A minibinder against the copper chaperone PCu(A)C: side chains at a methionine-rich surface

Target, copper chaperone PCu(A)C from Rhodobacterales (possibly one domain of it): MKHFIAAAVLAMAPLATSGTAHEFELGSLSIDHPMAFETAPSARAGAGYLTVTNNGEEVDRLIEVRADFPKVGIHGMKDEDGVMKMYPLENGVEIPAGETVELTPGGMHVMFMGITDGPLEEGEKIPATLVFEKAGEIEVEFNIEKRPEHGETHEH
Starting minibinder, 64 residues: IYLDEAIKFKKIVDGKEYEFIAFQLMLYPFASVEVDDEIKFFGVYEEDGELYIKFKGKKLRVEQ

A model of the two together, with the target as the first chain:
Amino acid sequence: MKHFIAAAVLAMAPLATSGTAHEFELGSLSIDHPMAFETAPSARAGAGYLTVTNNGEEVDRLIEVRADFPKVGIHGMKDEDGVMKMYPLENGVEIPAGETVELTPGGMHVMFMGITDGPLEEGEKIPATLVFEKAGEIEVEFNIEKRPEHGETHEH
Amino acid sequence: IYLDEAIKFKKIVDGKEYEFIAFQLMLYPFASVEVDDEIKFFGVYEEDGELYIKFKGKKLRVEQ
């Protein structure tokens, strides 16, 4: 029960500055809105999204996501002649110093694969570990949210 | 293209049978298939009013 040595690490004790609205913080990284949409009953995979802001002076990289699924990966998307291609990001997601990187529908995302215990359902949570090359590991929860209405997609 | 429900379908390619599941991944439809313990995804597209994927260089119709 001596884990609180790490507290000395958490300058956030100070967290005395209650103005911060970030859901999760790890070193100079702020992690916001880890979420996934509910899936159809027979779907065998779902997508997770989040936003990472690097307030530090060094580039970092999200290199792995762990969760309780047979396979979890980080993927990108690419439009090739009107056909969307999904591909694994073998080197993870780079997060440049001072930048905000979004994993969003139509872009980079987490794939939760091999779903066998029924669909992802609104209101449930997916516990996950995010692994950053420099900052280390942090446990987060992806909140499962209702799917947008048909046609309610971002069109950029 | 928006798939309200997942569609399971089978195809024989180069003498081997594969089972696909077409589903909506948020903005886009994909078909998944397990090959050698890997799960792979192929974008679903429309051509002449029918839905297809391209798998191993072949155009395969998504059957409802």
């Amino acid at each position: 029960m001596k884990h609180f040595i790490a507290a000395a690490v958490l300058a956030m004790a100070p967290l005395a500055t209650s103005g911060t609205a970030h859901e999760f913080e790890l070193g100079s990284l702020s992690i916001d809105h880890p979420m996934a949409f509910e899936t159809a009953p027979s779907a065998r995979a779902g997508a997770g999204y989040l936003t990472v802001t690097n307030n530090g002076e060094e580039v970092d990289r999200l290199i792995e996501v762990r969760a309780d699924f047979p396979k979890v990966g980080i993927h990108g998307m690419k439009d090739e002649d009107g056909v969307m291609k999904m591909y694994p990001l073998e080197n993870g997601v780079e997060i440049p110093a001072g930048e905000t990187v979004e994993l969003t529908p139509g872009g980079m995302h987490v794939m939760f694969m091999g779903i066998t215990d029924g669909p992802l359902e609104e209101g449930e949570k997916i516990p996950a570990t995010l692994v950053f090359e420099k900052a280390g590991e942090i446990e987060v929860e992806f909140n499962i949210e209702k799917r947008p209405e048909h046609g309610e997609t971002h069109e950029h | 293209i928006y798939l309200d429900e997942a569609i399971k379908f089978k195809k024989i390619v180069d003498g081997k049978e594969y089972e696909f599941i077409a589903f909506q991944l948020m903005l886009y439809p994909f078909a998944s298939v397990e090959v050698d313990d890997e799960i792979k995804f192929f974008g679903v597209y429309e051509e002449d009013g029918e839905l297809y994927i391209k798998f191993k260089g072949k155009k395969l119709r998504v059957e409802q």

PCu(A)C proteins bind copper in the bacterial periplasm and help deliver it to cytochrome oxidase. The structures described here were modelled, and every reported effect on binding comes from a computed interface score, not from an experiment.

The site on the target was largely nonpolar. Its strands presented M77, V83, M84, M86, M111 and M113 beside the small residues A45, G46 and A47, while F37, P105 and P148 lay toward one edge. Positive charge came from the target's K71, R44 and R147, and H150 sat in a nearby loop. In the starting model the binder covered this surface with L25, Y28, F30, I39, F41 and Y45 from its strands and M26 and L27 from a loop. Its Y2 touched the target's H150, its I21 lay against R44, and its E38 formed a salt bridge with K71. Each variant below was built on the parent sequence, meaning the best design so far, and compared with it.

The first substitution was Y28→L, on the binder's third strand. From what the model says, it likely diminished binding. Y28 had contacted the target's M77, M84 and G106, whereas L28 kept only M84. The smaller side chain, without an aromatic ring, probably covered less of this surface. The parent sequence was unchanged.

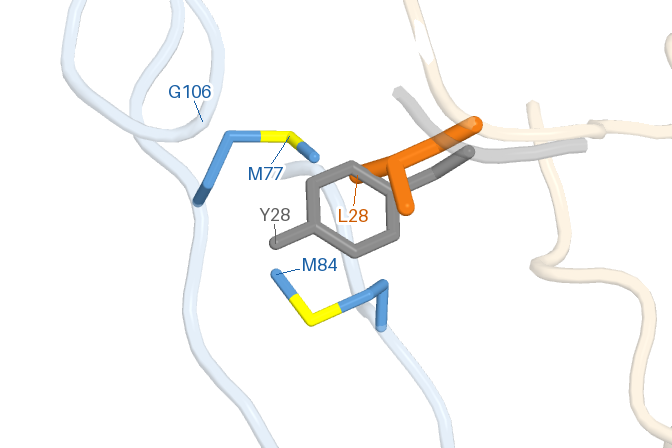
Close-up of Y28→L, with the old side chain in gray, the new one in orange and the target's M77, M84 and G106 in blue. These views use one predicted model apiece and draw its polar contacts as dashes; the text counts only contacts that most of the models share.

The next variant combined Y28→H with G43→W, a fourth-strand position that had only grazed the target's V83 and M84. Scored against the parent sequence, its predicted binding was judged worse. W43 did pack on M77, V83 and M84, but H28 held no steady contact and the whole pose shifted. The binder's F30 lost M84, L25 lost A47 and M26 lost P148, although Y2 gained a hydrogen bond to R147 and F23 reached A43 and A45. The new tryptophan contacts evidently did not make up for the rest, but the pair cannot be separated. Neither substitution was kept.

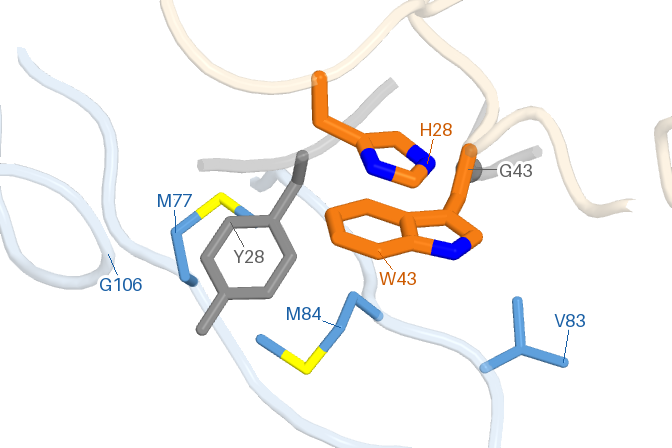
Close-up of G43→W and Y28→H near the target's M77, V83, M84 and G106.

L27→F changed a binder loop residue that rested on the target's P105. Once it was made, the modelled interaction was preserved, about as in the parent sequence. F27 had no steady contact of its own, while I39 newly touched K71. The larger aromatic ring therefore brought no visible advantage here, and L27 stayed.

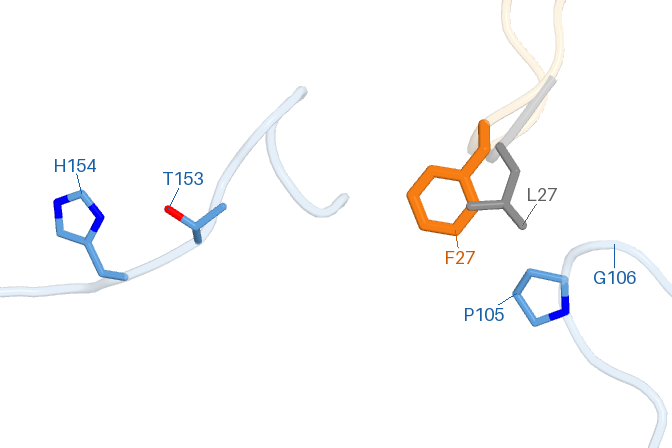
Close-up of L27→F beside the target's P105 and G106.

At Y2, in a loop near the binder's start, the substitution was Y2→T. The predicted annotation for the binder was that it bound the target no differently. Both the tyrosine and the much smaller threonine packed on the target's H150, which suggests that this contact did not depend on an aromatic ring. The parent sequence retained Y2.

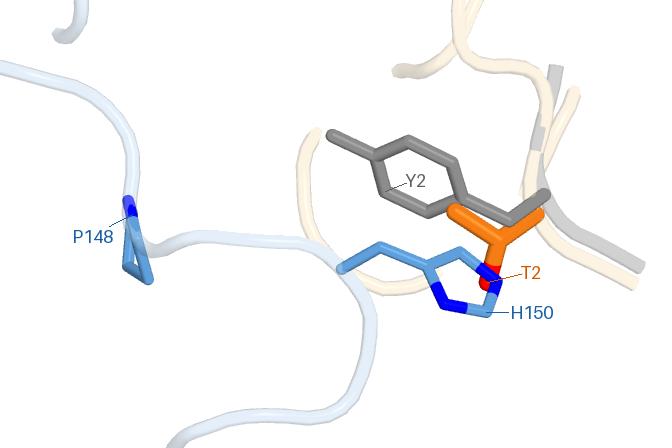
Close-up of Y2→T near the target's P148 and H150.

E38→L removed a negative charge from the fourth strand of the binder. The variant was dropped, with predicted binding far worse than the parent's. E38 had formed a salt bridge with the target's K71, and an uncharged leucine cannot do so. That loss is a plausible reason, but the model gave no reliable placement for the variant, so its new contacts cannot be read. E38 was retained.

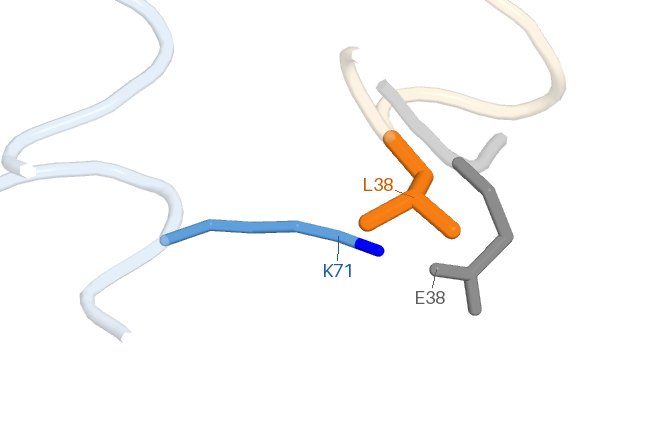
Close-up of E38→L, laid onto the earlier design's pose, with the target's K71.

F41→P replaced an aromatic residue in the middle of the same strand. As the model has it, this was a large loss for binding. F41 had packed on the target's A45, M86, M111 and M113. Proline lacks the ring that filled this space and is also poorly suited to the interior of a strand, so either effect may have contributed. The variant's pose was too uncertain to show which, and the parent sequence kept F41.

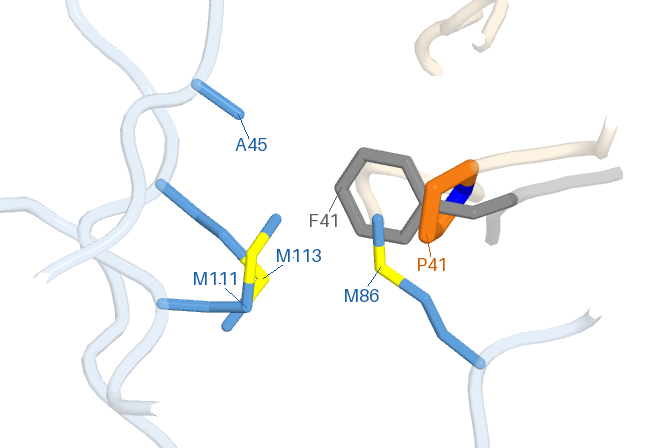
Close-up of F41→P at the target's A45, M86, M111 and M113.

Y2→F returned to the loop position, this time removing only the tyrosine's hydroxyl. From what the model says, it likely had no real effect on binding. F2 still packed on the target's H150, although the binder's M26 lost its contact with Y49. The hydroxyl appeared to matter little in this setting, and Y2 remained in place.

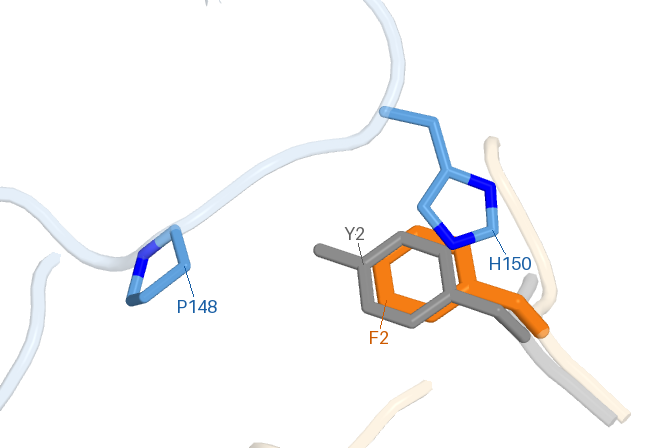
Close-up of Y2→F near the target's P148 and H150.

The next variant carried F30→Y on the third strand and D37→V in a loop. Measured against the parent sequence, its predicted binding was judged worse. Y30 kept the target's M77, M84 and M86, lost K85, and gained a hydrogen bond to the backbone of M84. V37 only brushed K71, where D37 had made no steady contact. The added hydrogen bond did not bring a net gain, but the contacts do not show which substitution did the harm. Both were discarded.

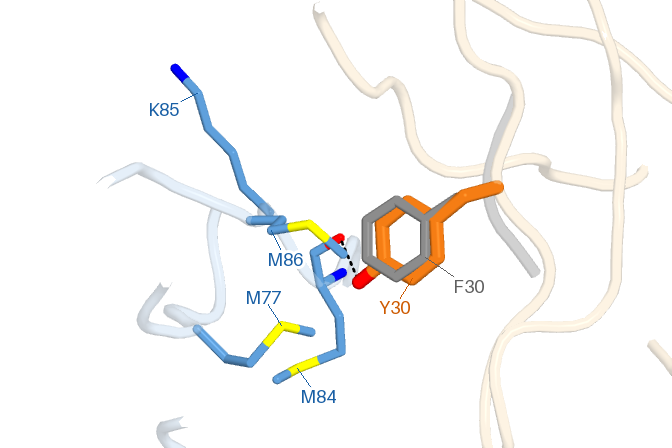
Close-up of F30→Y at the target's M77, M84, K85 and M86.

Y2→K placed a positive charge at the loop position. Once it was made, the predicted interaction held at about the parent's level. K2 made only marginal contact with the target's H150, while the binder's F23 gained A43. With threonine, phenylalanine and lysine all scoring about the same as tyrosine, this position looked tolerant in that parent. The change was not carried forward.

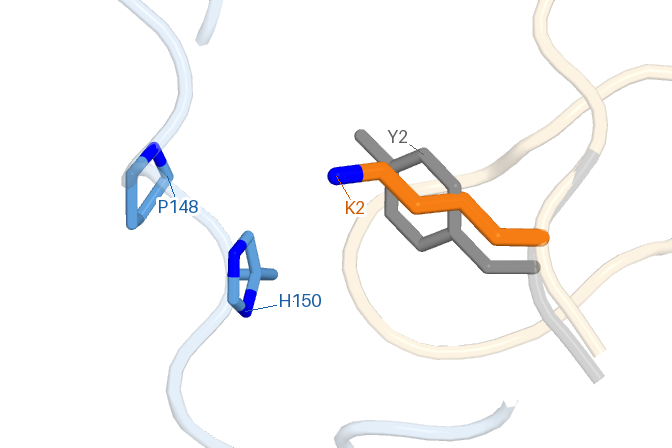
Close-up of Y2→K near the target's P148 and H150.

M26→K and E38→R were made together. The prediction for this binder was that it bound the target far worse. M26 had lain against the target's F37, Y49, P105 and P148, a mostly nonpolar group, and E38 had paired with K71. Arginine would set like charge near that lysine, a likely source of repulsion, but lysine at position 26 may also have contributed. No dependable pose was obtained, so blame cannot be divided, and both original residues stayed.

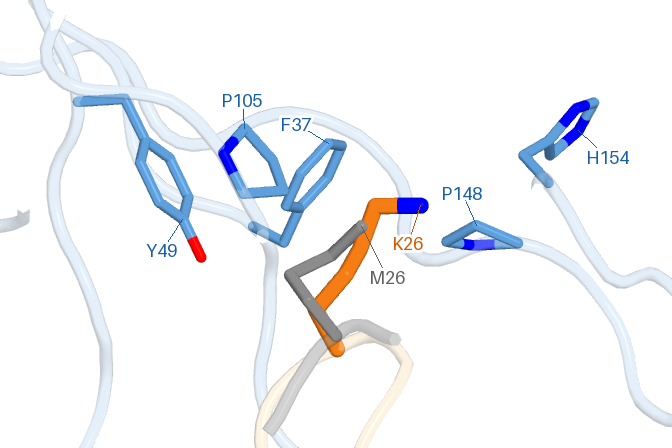
Close-up of M26→K near the target's F37, Y49, P105 and P148.

I39→M exchanged one nonpolar residue for another on the fourth strand. The variant was kept, as it was predicted to bind the target better. M39 packed on the target's M113, just as I39 had. The visible gains lay elsewhere: the binder's Y2 formed a hydrogen bond to R147, and F23 packed on A43 and A45. Methionine's longer, unbranched side chain may have settled more easily here, though the direct contact does not prove it. M39 entered the parent sequence.

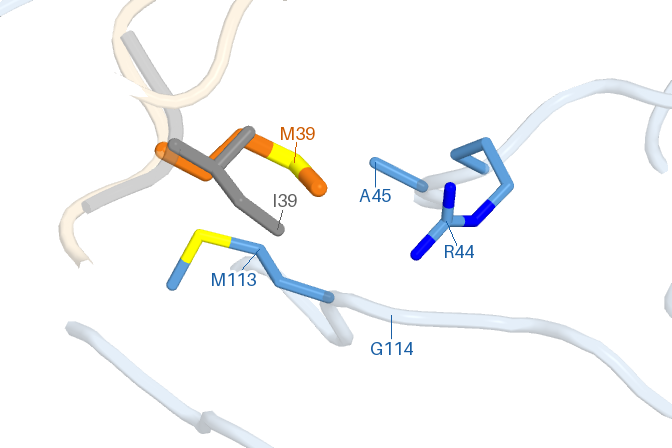
Close-up of I39→M near the target's R44, A45, M113 and G114.

M26→G, made on that new parent, removed a whole side chain from the loop. By the model's estimate, it was a gain for binding. G26 only grazed the target's F37 and Y49, and the contacts with P105 and P148 were gone. In return, the binder's Y2 gained a hydrogen bond to the backbone of P148, F23 packed on R44, and L25 packed on A45. Losing the bulk at position 26 may have let its neighbors settle closer, though that is an inference. G26 joined M39 in the parent sequence.

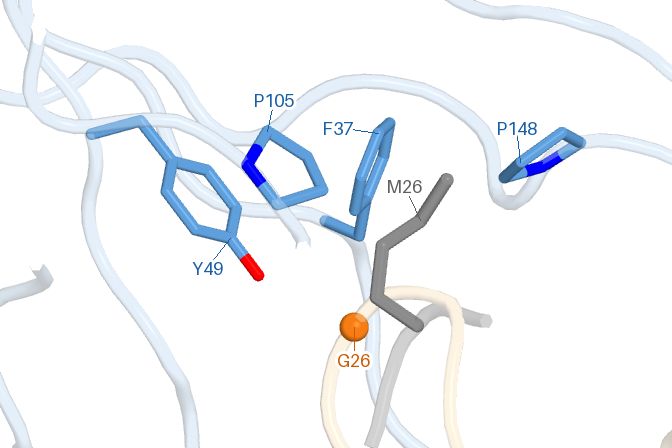
Close-up of M26→G near the target's F37, Y49, P105 and P148.

K54→N lay on the binder's fifth strand, at a position without steady target contact. From what the model says, it likely made no appreciable difference to binding. N54 just reached the target's V83. So slight a contact, made by a polar side chain to a nonpolar one, would not be expected to add much. K54 was retained.

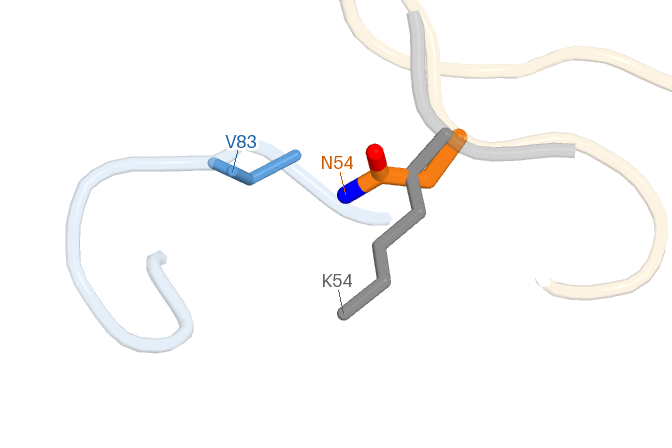
Close-up of K54→N near the target's V83.

I21→V, on the second strand, was combined with E50→K, on the fifth. Scored against the parent sequence, the pair was predicted to bind better. V21 packed on the target's R44 as I21 had, and neither E50 nor K50 made steady contact. The listed contacts therefore do not explain the improvement, and it cannot be assigned to either substitution. Both were carried forward, alongside M39 and G26.

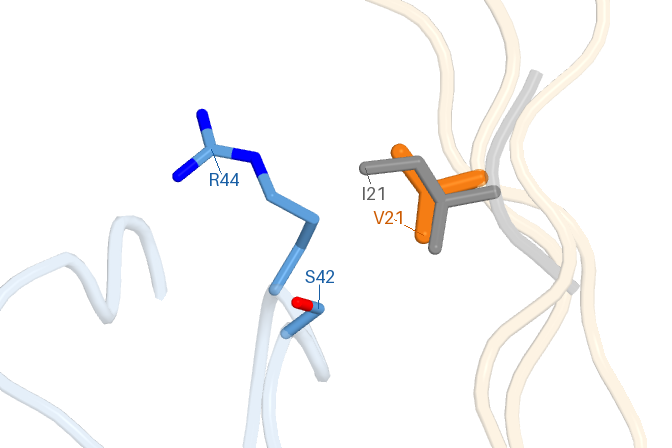
Close-up of I21→V near the target's S42 and R44.

L25→A shortened a nonpolar side chain on the second strand. Once it was made, the predicted interaction was severely undermined. In this parent, L25 had packed on the target's A45, G46, A47, M86 and M111, whereas A25 barely met Y49. The binder's F23 also lost R44, and L27 lost F37. Alanine was probably too small to fill the space leucine had occupied. L25 stayed.

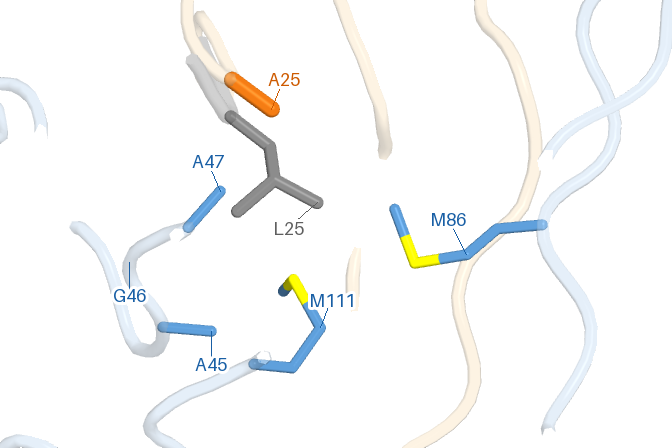
Close-up of L25→A at the target's A45, G46, A47, M86 and M111.

F41→Y added a hydroxyl to the fourth-strand phenylalanine. The prediction for this binder was that it bound the target worse. Y41 kept all four of F41's contacts, with the target's A45, M86, M111 and M113, but the binder's M39 lost R44 and M113, and its K8 came near R44, which carries the same charge. A polar group may have been poorly accommodated in this nonpolar setting. F41 was retained.

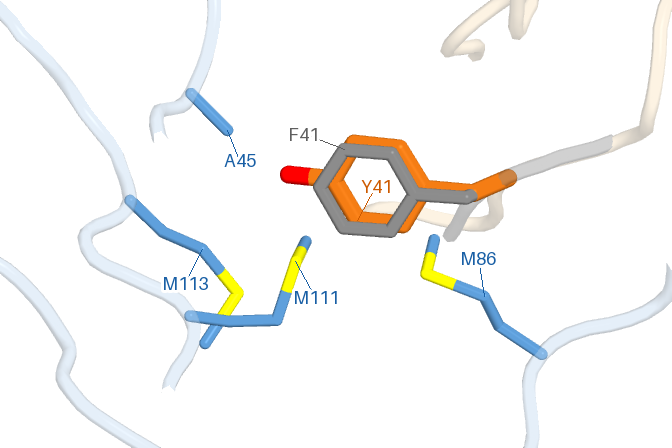
Close-up of F41→Y at the target's A45, M86, M111 and M113.

The next variant joined F23→H on the second strand with M39→A on the fourth. It was dropped, with predicted binding worse than the parent's. H23 still packed on the target's A43 and A45 and hydrogen-bonded to the backbone of R44, but A39 lost the contacts M39 had made with R44 and M113. The shortened side chain at position 39 is a plausible cause, although histidine's part cannot be excluded. Both substitutions were rejected.

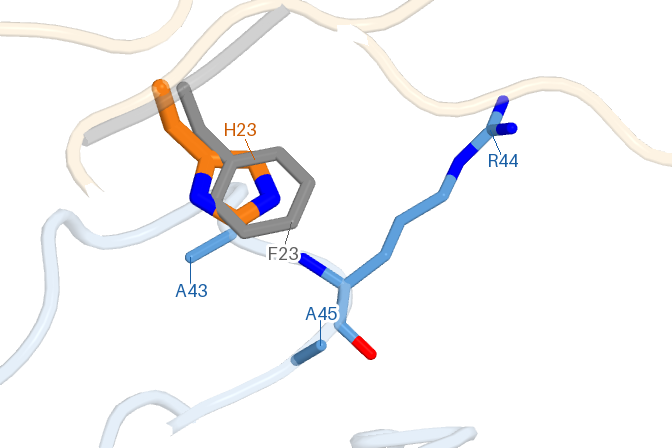
Close-up of F23→H near the target's A43, R44 and A45.

L27→K put a charged side chain into the loop. As the model has it, this was a loss for binding. In this parent, L27 had packed on the target's F37, P105 and P148; K27 kept only P105, and the binder's L25 lost M86. A charged lysine was probably a poor match for this nonpolar group. L27 remained.

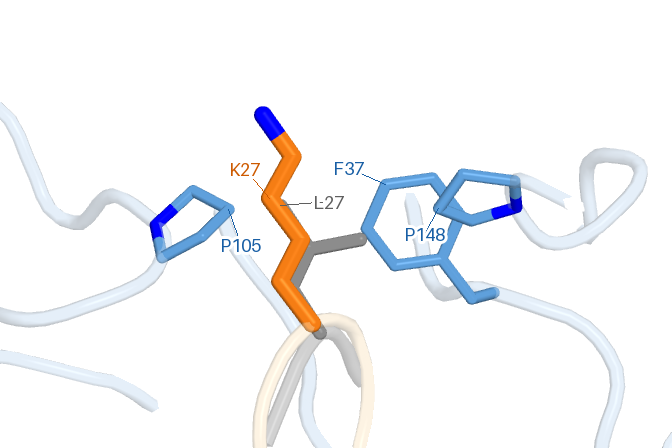
Close-up of L27→K near the target's F37, P105 and P148.

The best design overall was thus the parent carrying I21→V, M26→G, I39→M and E50→K, predicted to bind far better than the starting sequence.

Final minibinder: IYLDEAIKFKKIVDGKEYEFVAFQLGLYPFASVEVDDEMKFFGVYEEDGKLYIKFKGKKLRVEQ

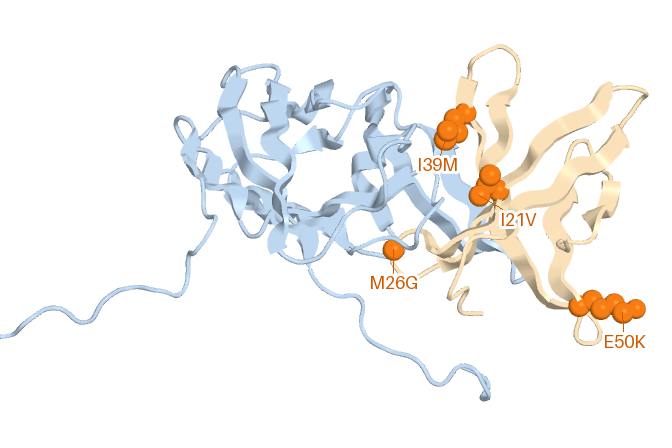
The whole final complex, with the target in pale blue, the binder in pale orange and the side chains that differ from the start as orange spheres.

Taken together, the predictions favor a binder that meets this target with a well-filled nonpolar face. L25 and F41 carried its center, against the target's A45, M86 and M111. Position 25 called for more bulk than alanine offers, and position 41 for phenylalanine, since both proline and tyrosine scored worse. Beside them, Y28 and F30 covered M77 and M84. Leucine alone was inferior at position 28, while the evidence against histidine there, and against tyrosine at position 30, came from paired substitutions and is less certain.

At position 39 the predictions favor methionine over isoleucine; alanine did poorly, but only alongside a change at F23. Position 27 suited a nonpolar side chain: phenylalanine matched leucine in the starting parent, whereas lysine was worse in a later one. Position 26 favored glycine over methionine, a reminder that removing a contact can help when neighboring residues gain others.

An acidic residue at position 38, facing the target's K71, is the safer choice. Leucine was far worse, and arginine failed alongside M26→K. Even so, the salt bridge was not among the contacts listed for the final model, so its direct role remains unsettled. Position 2 tolerated varied side chains in the starting parent, and K54→N changed little. The benefit of V21 with K50 belongs to the pair until each is tested alone. What the predictions advise against is trimming the central nonpolar residues, placing polar or charged groups among them, and counting a new contact as a gain before seeing what the rest of the interface has lost.